User: The target is small ribosomal subunit protein bS18 from Thermodesulfobacterium geofontis.

Its sequence is: MDDILNIKRRFLTRKKICKFCVDPNLKIDYKNPEILKPFLNEKGMIIHRKQTGTCAYHQRRLSIAIKRARIMALLPFAADIEME

The starting minibinder is: SEDEEEVDEVVEAVVKIIREVRESLGIEPGPKHDRQLKRPSKILRRKLLKKSNKDKFKKLRKLFEDDGVDEDEVFEVLFELLEDFEEELEED

Structure prediction before any mutation:
């Protein structure tokens, strides 16, 4: 296993592509929590865009839609998961 | 008081619409789902009791005076009213 070569390839291939930029049928919609759930961690917090590859434009729209879905009680608030 | 009763009527009407949208998305009504609505209901009530939100309260109340409720207009006002209620860890 070539650790140095693997490190260089992981660095060059670590740039994830924003799923919303490449798929015009994938729309950010607060009424569709199934699209939004993968962007929340186990604590119900919004996952940082470096982990998902979401571009800054779509990350902002995603955050707005998630907050709206929480108001509709379609997604959990982060505090609700911590309160047992 | 008179103001609190008017606010509670509007909150209940909004919660009813939220419940109907949740049902249309496949979420069954019941005690578990009513518990999930408690926090949004409490936040909405607190916001509508503030004098700074009196215009938005009147706008919501007017929307419910018509025979047909326009859910999109209700949600537009609701989301404007509640957009600042929570800070998130992810801010880019």
């Amino acid at each position: 296993m070539d650790d140095i070569l693997n490190i260089k390839r992981r660095f060059l291939t670590r740039k994830k592509i924003c799923k919303f930029c490449v798929d015009p049928n994938l729309k950010i919609d607060y009424k569709n929590p199934e699209i939004l759930k993968p962007f929340l961690n186990e604590k119900g917090m919004i996952i940082h865009r470096k982990q998902t590859g979401t571009c800054a434009y779509h990350q902002r729209r995603l955050s707005i839609a998630i907050k709206r879905a929480r108001i509709m009680a379609l997604l959990p608030f982060a505090a609700d998961i911590e309160m047992e | 008081s008179e103001d609190e009763e008017e606010v509670d009527e509007v909150v209940e009407a909004v919660v009813k619409i939220i419940r109907e949208v949740r049902e249309s998305l496949g979420i069954e009504p019941g005690p578990k789902h009513d518990r999930q609505l408690k926090r949004p209901s409490k936040i909405l009530r607190r916001k509508l009791l503030k004098k700074s939100n009196k215009d938005k309260f009147k706008k919501l109340r007017k929307l419910f005076e018509d025979d047909g409720v326009d859910e999109d207009e209700v949600f537009e006002v609701l989301f404007e009213l509640l957009e600042d209620f929570e800070e998130e860890l992810e801010e880019d």

Where does the binder sit?

Advisor: Its first and fourth helices cover a hydrophobic patch around the target's Ile71 and Met72, bordered by basic residues, while its second helix reaches the target's Phe77. Every structure and outcome here reflects a computed prediction of the interface, with no laboratory measurement behind it.

User: The first trial changes the binder's proline 40 to valine and isoleucine 43 to alanine. What happens?

Advisor: The design is predicted to bind better and becomes the template, the base for further substitutions. In helix 2, Val40 rests against the target's Ile71, which proline only grazed; position 43 has no stable contact either way. The binder shifts, and its Gln36 gains hydrogen bonds to the target backbone at Arg70 and Leu75. Removing a proline may relax the helix.

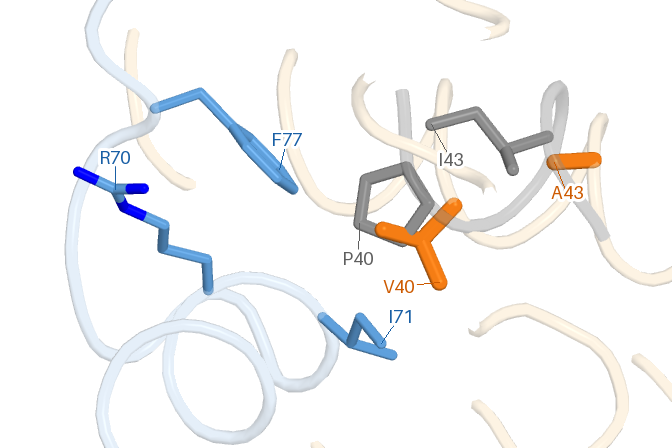
Proline 40 to valine and isoleucine 43 to alanine, with old side chains gray, new ones orange, and target Arg70, Ile71 and Phe77 blue. Here and below, any dashes link polar atoms that lie close in one sampled model; the text counts only contacts that most of the models share.

User: What about isoleucine 27 to phenylalanine with leucine 82 to methionine?

Advisor: Predicted binding is stronger, and both are kept. The loop residue Phe27 lies against the target's Pro33 and Leu74, which isoleucine scarcely reached. Met82, in helix 4, retains leucine's contact with target Ile71. The ring's added reach is a plausible cause, though it is not tested alone.

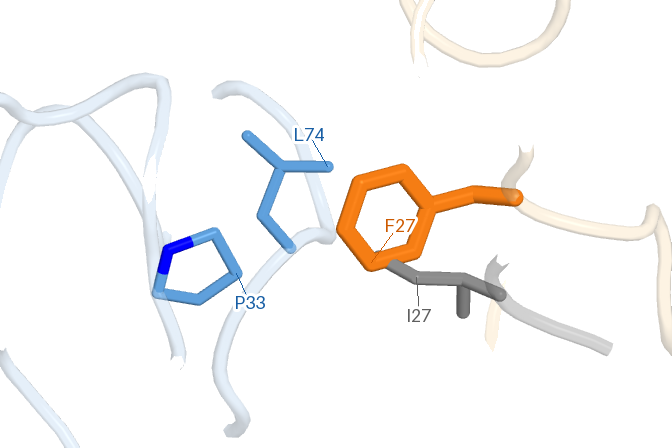
Isoleucine 27 to phenylalanine, beside target Pro33 and Leu74.

User: And glutamate 9 to glycine, isoleucine 18 to glutamine and phenylalanine 75 to leucine?

Advisor: This outperforms the template in silico and replaces it. Gln18 in helix 1 and Leu75 in helix 4 both preserve contact with the target's Met72, and the glutamine adds a hydrogen bond to the backbone of target Ile71. That may satisfy a polar group within the greasy patch. Position 9 stays out of contact.

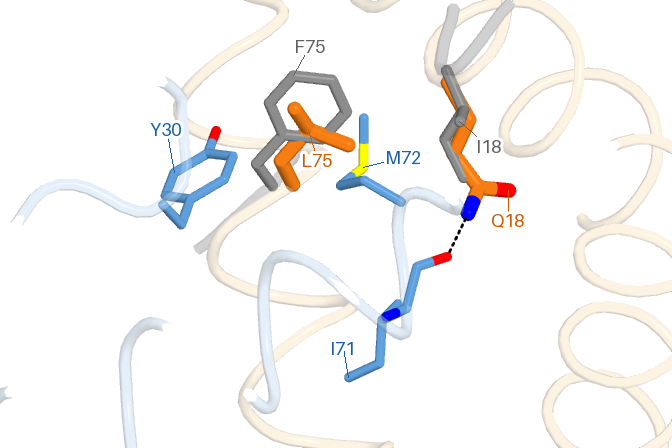
Isoleucine 18 to glutamine and phenylalanine 75 to leucine, with target Tyr30, Ile71 and Met72.

User: How do phenylalanine 27 to leucine and phenylalanine 79 to histidine fare?

Advisor: The pair is predicted to bind worse, so the template stands. Leu27 loses the target's Pro33 and only skims Leu74. In helix 4, Phe79 spanned the target's Tyr30, Arg68, Ile71 and Met72, whereas the more polar histidine meets Ile64 and Lys67. Either loss of packing could matter.

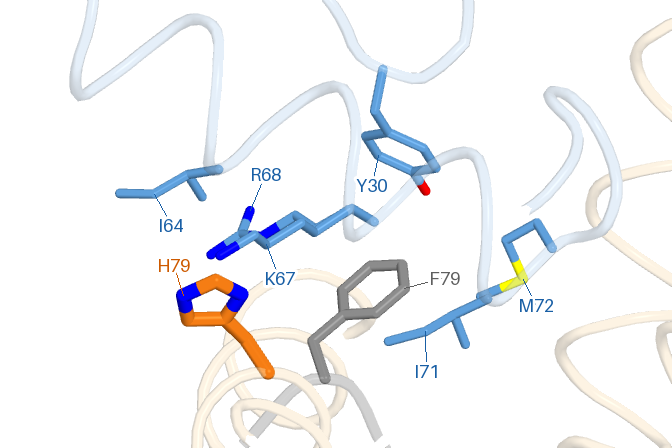
Phenylalanine 79 to histidine, among target Tyr30, Ile64, Lys67, Arg68, Ile71 and Met72.

User: What about glutamine 36 to tryptophan and phenylalanine 79 to tryptophan?

Advisor: The predicted effect is negative. Trp36 spreads over the target from Ala73 to Pro76 but gives up both of glutamine's backbone hydrogen bonds. Trp79 loses the target's Tyr30 and Met72. Larger rings apparently cannot make up for the fit they displace.

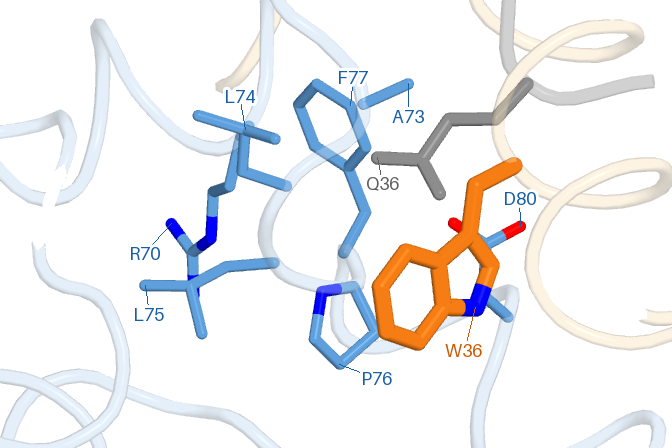
Glutamine 36 to tryptophan, with target Arg70, Ala73 through Phe77, and Asp80.

User: And arginine 39 to alanine, lysine 47 to arginine and aspartate 92 to glutamine?

Advisor: This design is predicted to bind more tightly, and all three carry forward. In helix 2, position 39 trades a salt bridge with the target's Asp80 for contact with Met83, and the binder's Leu89 gains target Ile81. A small side chain may let the target's tail settle closer. Positions 47 and 92 make no lasting contact, though indirect effects are possible.

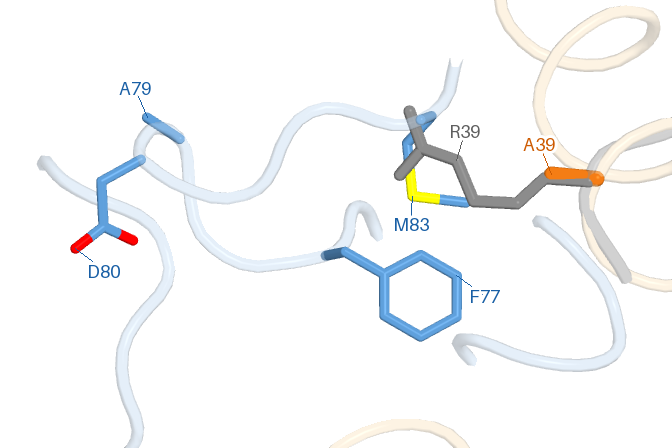
Arginine 39 to alanine, near target Phe77, Ala79, Asp80 and Met83.

User: What comes of phenylalanine 79 to valine, phenylalanine 85 to leucine and glutamate 90 to arginine?

Advisor: Predicted binding is weaker. Val79 touches the target's Lys67 and Arg68 but seems too short to span the hydrophobic patch. Further along helix 4, Leu85 still meets target Phe77, while Arg90 largely loses glutamate's contact with target Ile81.

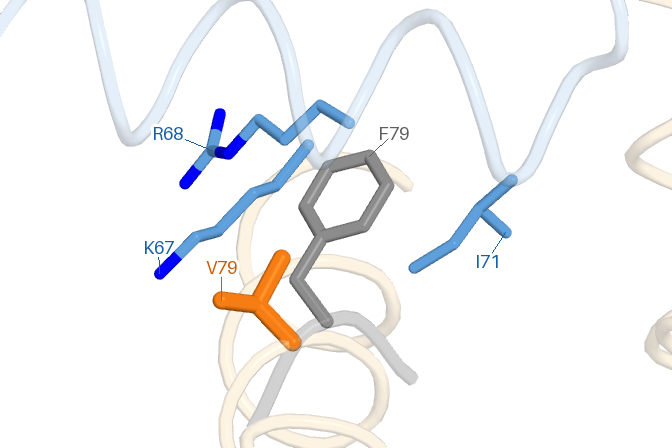
Phenylalanine 79 to valine, with the old binder overlaid on the new pose near target Lys67, Arg68 and Ile71.

User: How about glutamate 76 to glutamine, glutamate 86 to tryptophan and leucine 89 to isoleucine?

Advisor: That is predicted to bind far worse. The glutamates formed salt bridges with the target's Arg68 and Arg70; Gln76 offers a neutral hydrogen bond instead, and Trp86 offers packing. Ile89 loses the target's Phe77 and Ile81, and the binder moves. Lost charge pairing probably contributes.

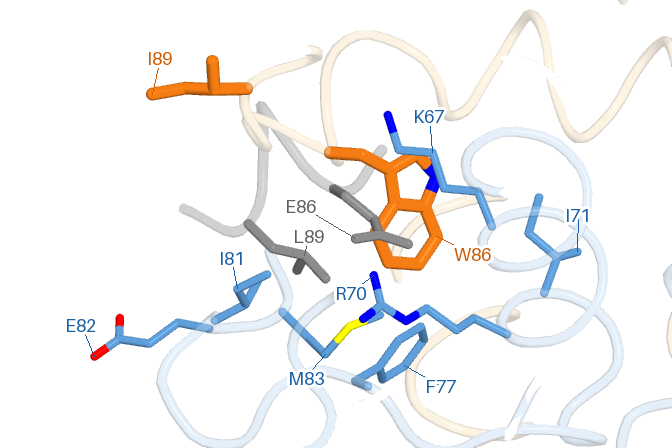
Glutamate 86 to tryptophan and leucine 89 to isoleucine, with target Lys67, Arg70, Phe77 and Ile81.

User: And arginine 22 to glutamine, leucine 75 to lysine and leucine 89 to histidine?

Advisor: The variant underperforms in silico. In helix 1, Gln22 keeps arginine's hydrogen bond to the target backbone at Met72 but drops the one at Ala73. Lys75 hardly reaches target Met72, and His89 leaves target Phe77 and Ile81, suggesting that polar groups suit these two leucine sites poorly.

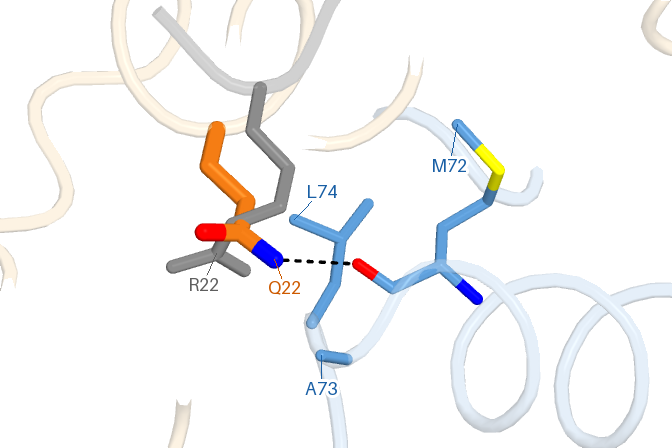
Arginine 22 to glutamine, beside target Met72, Ala73 and Leu74.

User: What about leucine 37 to valine, phenylalanine 79 to alanine and leucine 89 to isoleucine?

Advisor: Predicted binding is much weaker. Val37, in helix 2, nearly loses the target's Ala73. Ala79 retains only a faint touch on target Ile71, and Ile89 holds target Phe77 without Ile81. Packing thins in three places at once, which may explain the size of the drop.

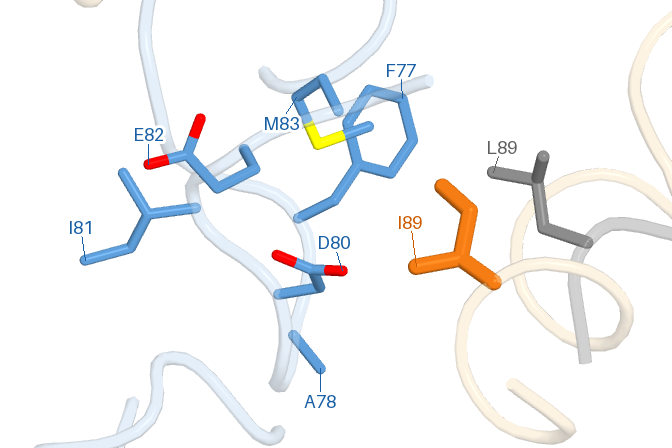
Leucine 89 to isoleucine, with target Phe77, Ile81 and their neighbours.

User: What do arginine 35 to lysine and leucine 78 to tryptophan do?

Advisor: Their predicted effect is negative. Lys35, in helix 2, loses arginine's contact with the target's Glu84. Trp78, in helix 4, keeps target Ile71 and adds Met72, but the binder's Arg22 loses its hydrogen bond to that methionine's backbone, perhaps through crowding.

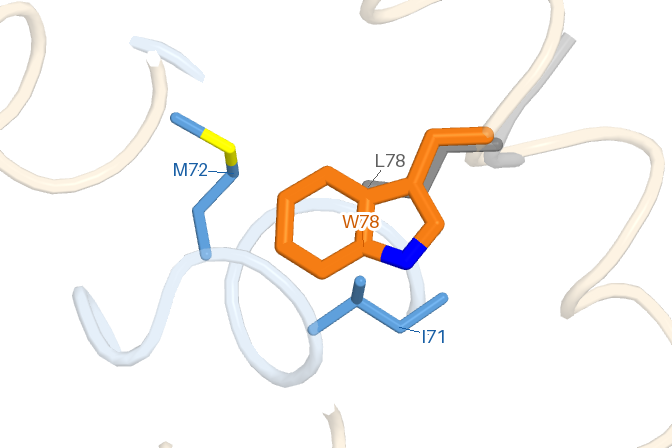
Leucine 78 to tryptophan, beside target Ile71 and Met72.

User: And arginine 35 to tyrosine with leucine 75 to tyrosine?

Advisor: This is predicted to bind much more weakly. Tyr35 meets the target's Met83 in place of Glu84, and Tyr75 still touches target Met72. Those contacts hardly explain so large a drop. It may be indirect, since binder Arg22 loses its bond to target Met72, and binder Glu76 its salt bridge to target Arg68.

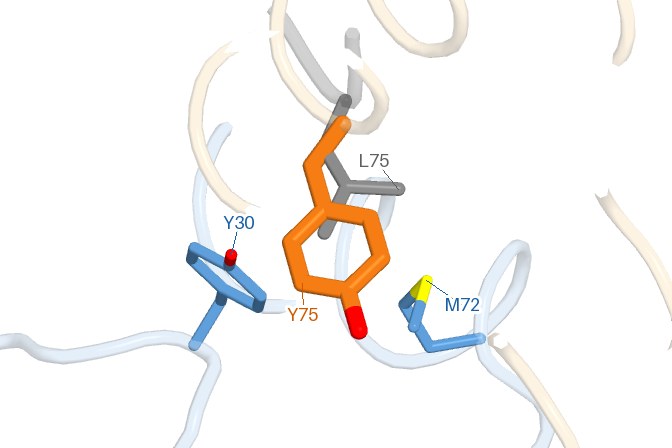
Leucine 75 to tyrosine, near target Tyr30 and Met72.

User: How about arginine 22 to tyrosine, glutamine 36 to methionine and phenylalanine 79 to glutamine?

Advisor: It underperforms by a wide margin in silico. Tyr22 and Met36 lie against the target around Leu74, without the backbone hydrogen bonds of their predecessors. Gln79 bonds to the target's Arg68 but loses Tyr30 and Met72. The binder repositions, plausibly because polar and aromatic anchors go together.

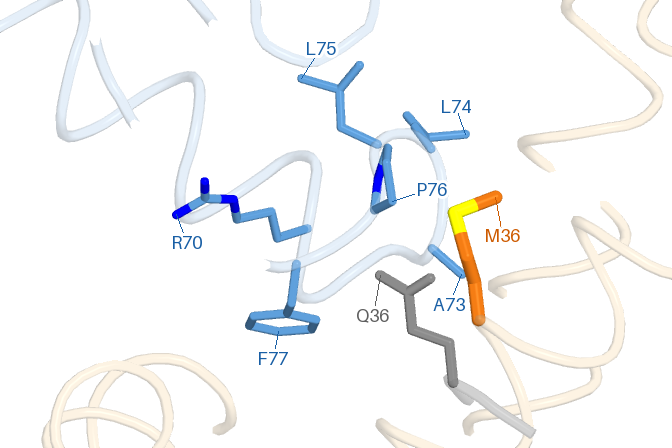
Glutamine 36 to methionine, with target Arg70 and Ala73 through Phe77.

User: What follows from valine 21 to isoleucine, phenylalanine 79 to glutamate and leucine 89 to glutamine?

Advisor: The predicted effect is strongly negative. Ile21, in helix 1, touches the target's Met72 as valine did. Glu79 pairs with target Arg68 but abandons the ring's other partners, Gln89 disengages, and the pose changes. A new salt bridge seems a poor exchange for that hydrophobic packing.

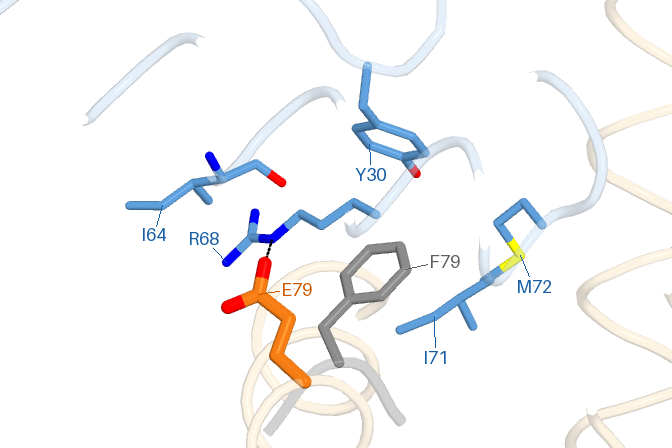
Phenylalanine 79 to glutamate, among target Tyr30, Ile64, Arg68, Ile71 and Met72.

User: And phenylalanine 79 to tyrosine, glutamate 86 to glycine and glutamate 90 to serine?

Advisor: The design is predicted to bind far worse. Tyr79 adds just a hydroxyl, yet leaves the target's Tyr30, Ile71 and Met72 for Ile64 and Lys67. Gly86 forfeits the salt bridge to target Arg70 and may loosen helix 4, while Ser90 loses target Ile81.

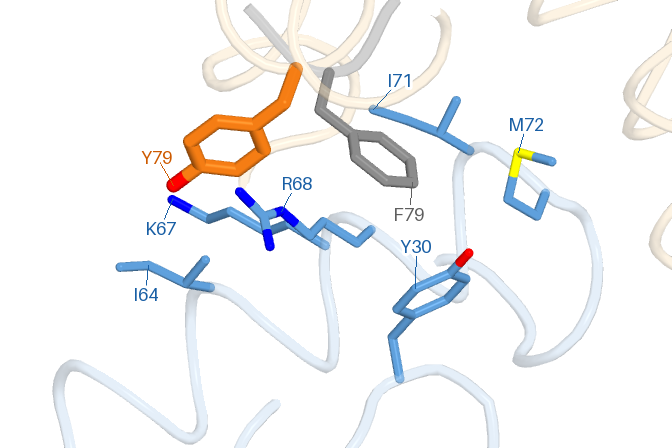
Phenylalanine 79 to tyrosine, among target Tyr30, Ile64, Lys67, Arg68, Ile71 and Met72.

User: What about leucine 25 to asparagine, leucine 37 to phenylalanine and glutamate 76 to aspartate?

Advisor: Predicted binding is weaker. Asn25, in helix 1, only brushes the target's Lys31, where leucine rested. Phe37 keeps the contact with target Ala73. Asp76 retains the negative charge but loses the salt bridge to target Arg68, probably because it is one carbon shorter.

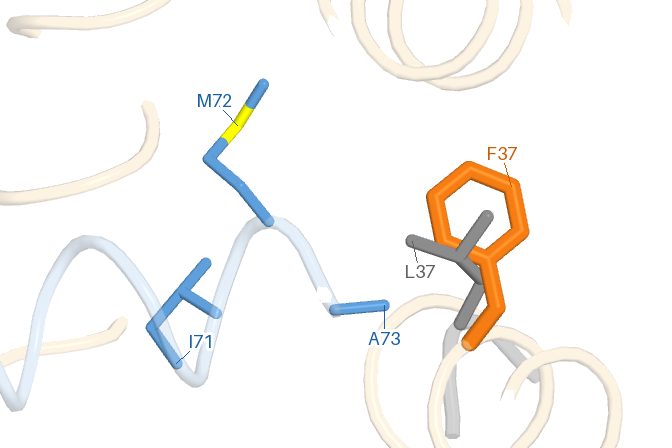
Leucine 37 to phenylalanine, near target Ile71, Met72 and Ala73.

User: How do glutamine 18 to histidine and leucine 25 to arginine fare?

Advisor: Together they underperform in silico. His18 reproduces glutamine's contacts, and Arg25 swaps packing on the target's Lys31 for hydrogen bonds to its backbone and to Asn32, plus contact with Leu74. The cost may lie elsewhere: binder Arg22 loses its bond to target Met72, and binder Leu37 leaves target Ala73.

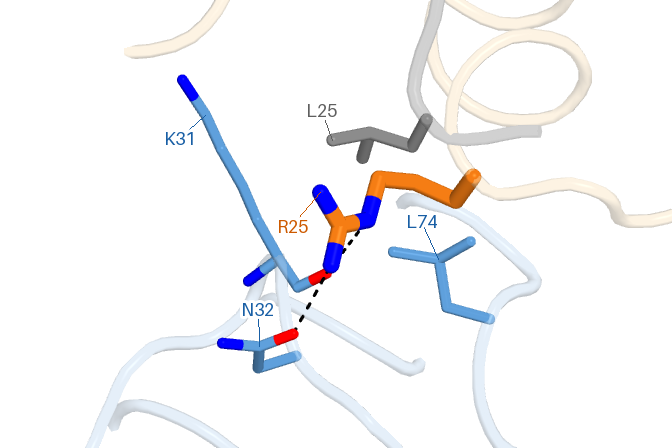
Leucine 25 to arginine, with target Lys31, Asn32 and Leu74.

User: And arginine 22 to tyrosine with leucine 25 to isoleucine?

Advisor: Predicted binding is about the same, so the template stays. Tyr22 bonds to the target backbone at Met72 but not Ala73, and both new residues reach target Leu74. That packing may offset the missing bond and binder Phe27's lost contact with target Pro33.

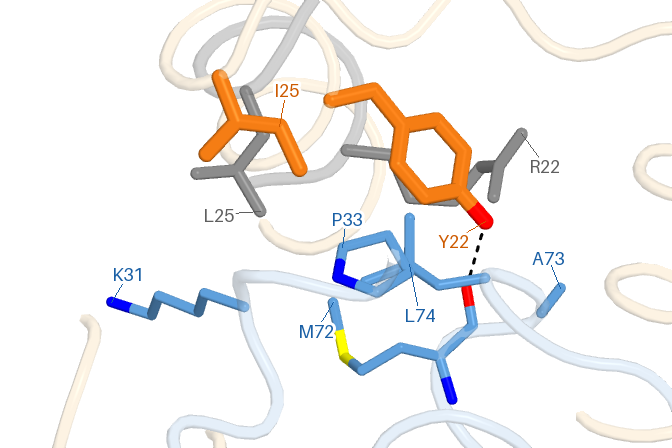
Arginine 22 to tyrosine and leucine 25 to isoleucine, with target Lys31, Pro33 and Met72 through Leu74.

User: What about leucine 78 to glutamine, phenylalanine 85 to tyrosine and glutamate 90 to glutamine?

Advisor: The predicted effect is roughly neutral, and none is kept. Tyr85 maintains the ring's contact with the target's Phe77. Gln78 mostly withdraws from target Ile71 and Gln90 leaves target Ile81, while binder Leu37 gains target Met72. These positions appear fairly tolerant.

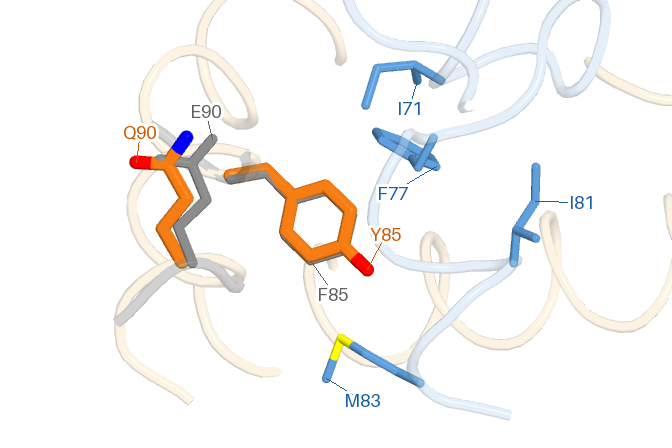
Phenylalanine 85 to tyrosine and glutamate 90 to glutamine, with target Ile71, Phe77, Ile81 and Met83.

User: Which design comes out best overall?

Advisor: The template from the sixth trial, which is predicted to bind far better than the start. It carries Gly9, Gln18, Phe27, Ala39, Val40, Ala43, Arg47, Leu75, Met82 and Gln92.

Its sequence is: SEDEEEVDGVVEAVVKIQREVRESLGFEPGPKHDRQLKAVSKALRRRLLKKSNKDKFKKLRKLFEDDGVDEDEVLEVLFELMEDFEEELEEQ

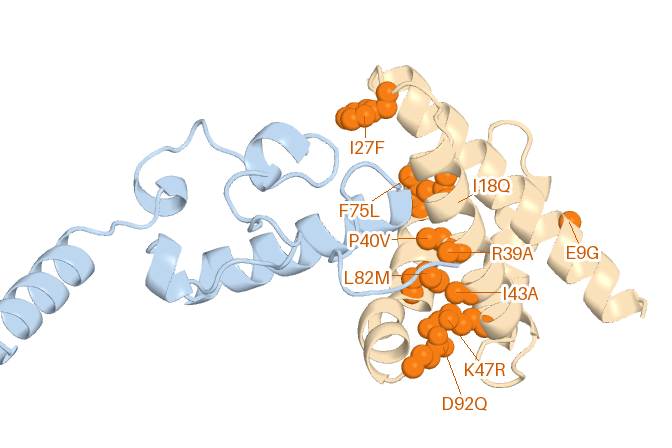
The whole final complex, with the target pale blue, the binder pale orange and side chains that differ from the start as orange spheres.

User: What does this target want from a binder?

Advisor: The substitutions come in groups, so individual roles are inferred. The predictions favor hydrophobic cover for the target's Ile71 and Met72, supplied by the binder's Phe79 with Val40, Leu75 and Met82. At the edges, they favor a ring at binder position 27 against target Pro33 and Leu74, a small residue at 39, and leucine at 89 against target Phe77 and Ile81.

They also favor hydrogen bonds to the target backbone from binder positions 18, 22 and 36, and glutamates at 76 and 86 to pair with the target's Arg68 and Arg70.

The main thing to avoid is replacing the binder's Phe79, since every design that does so is predicted to bind worse, even with another ring. The predictions likewise discourage lysine or tyrosine at 75, shortening or neutralizing those two glutamates, and trading Gln36's hydrogen bonds for hydrophobic bulk.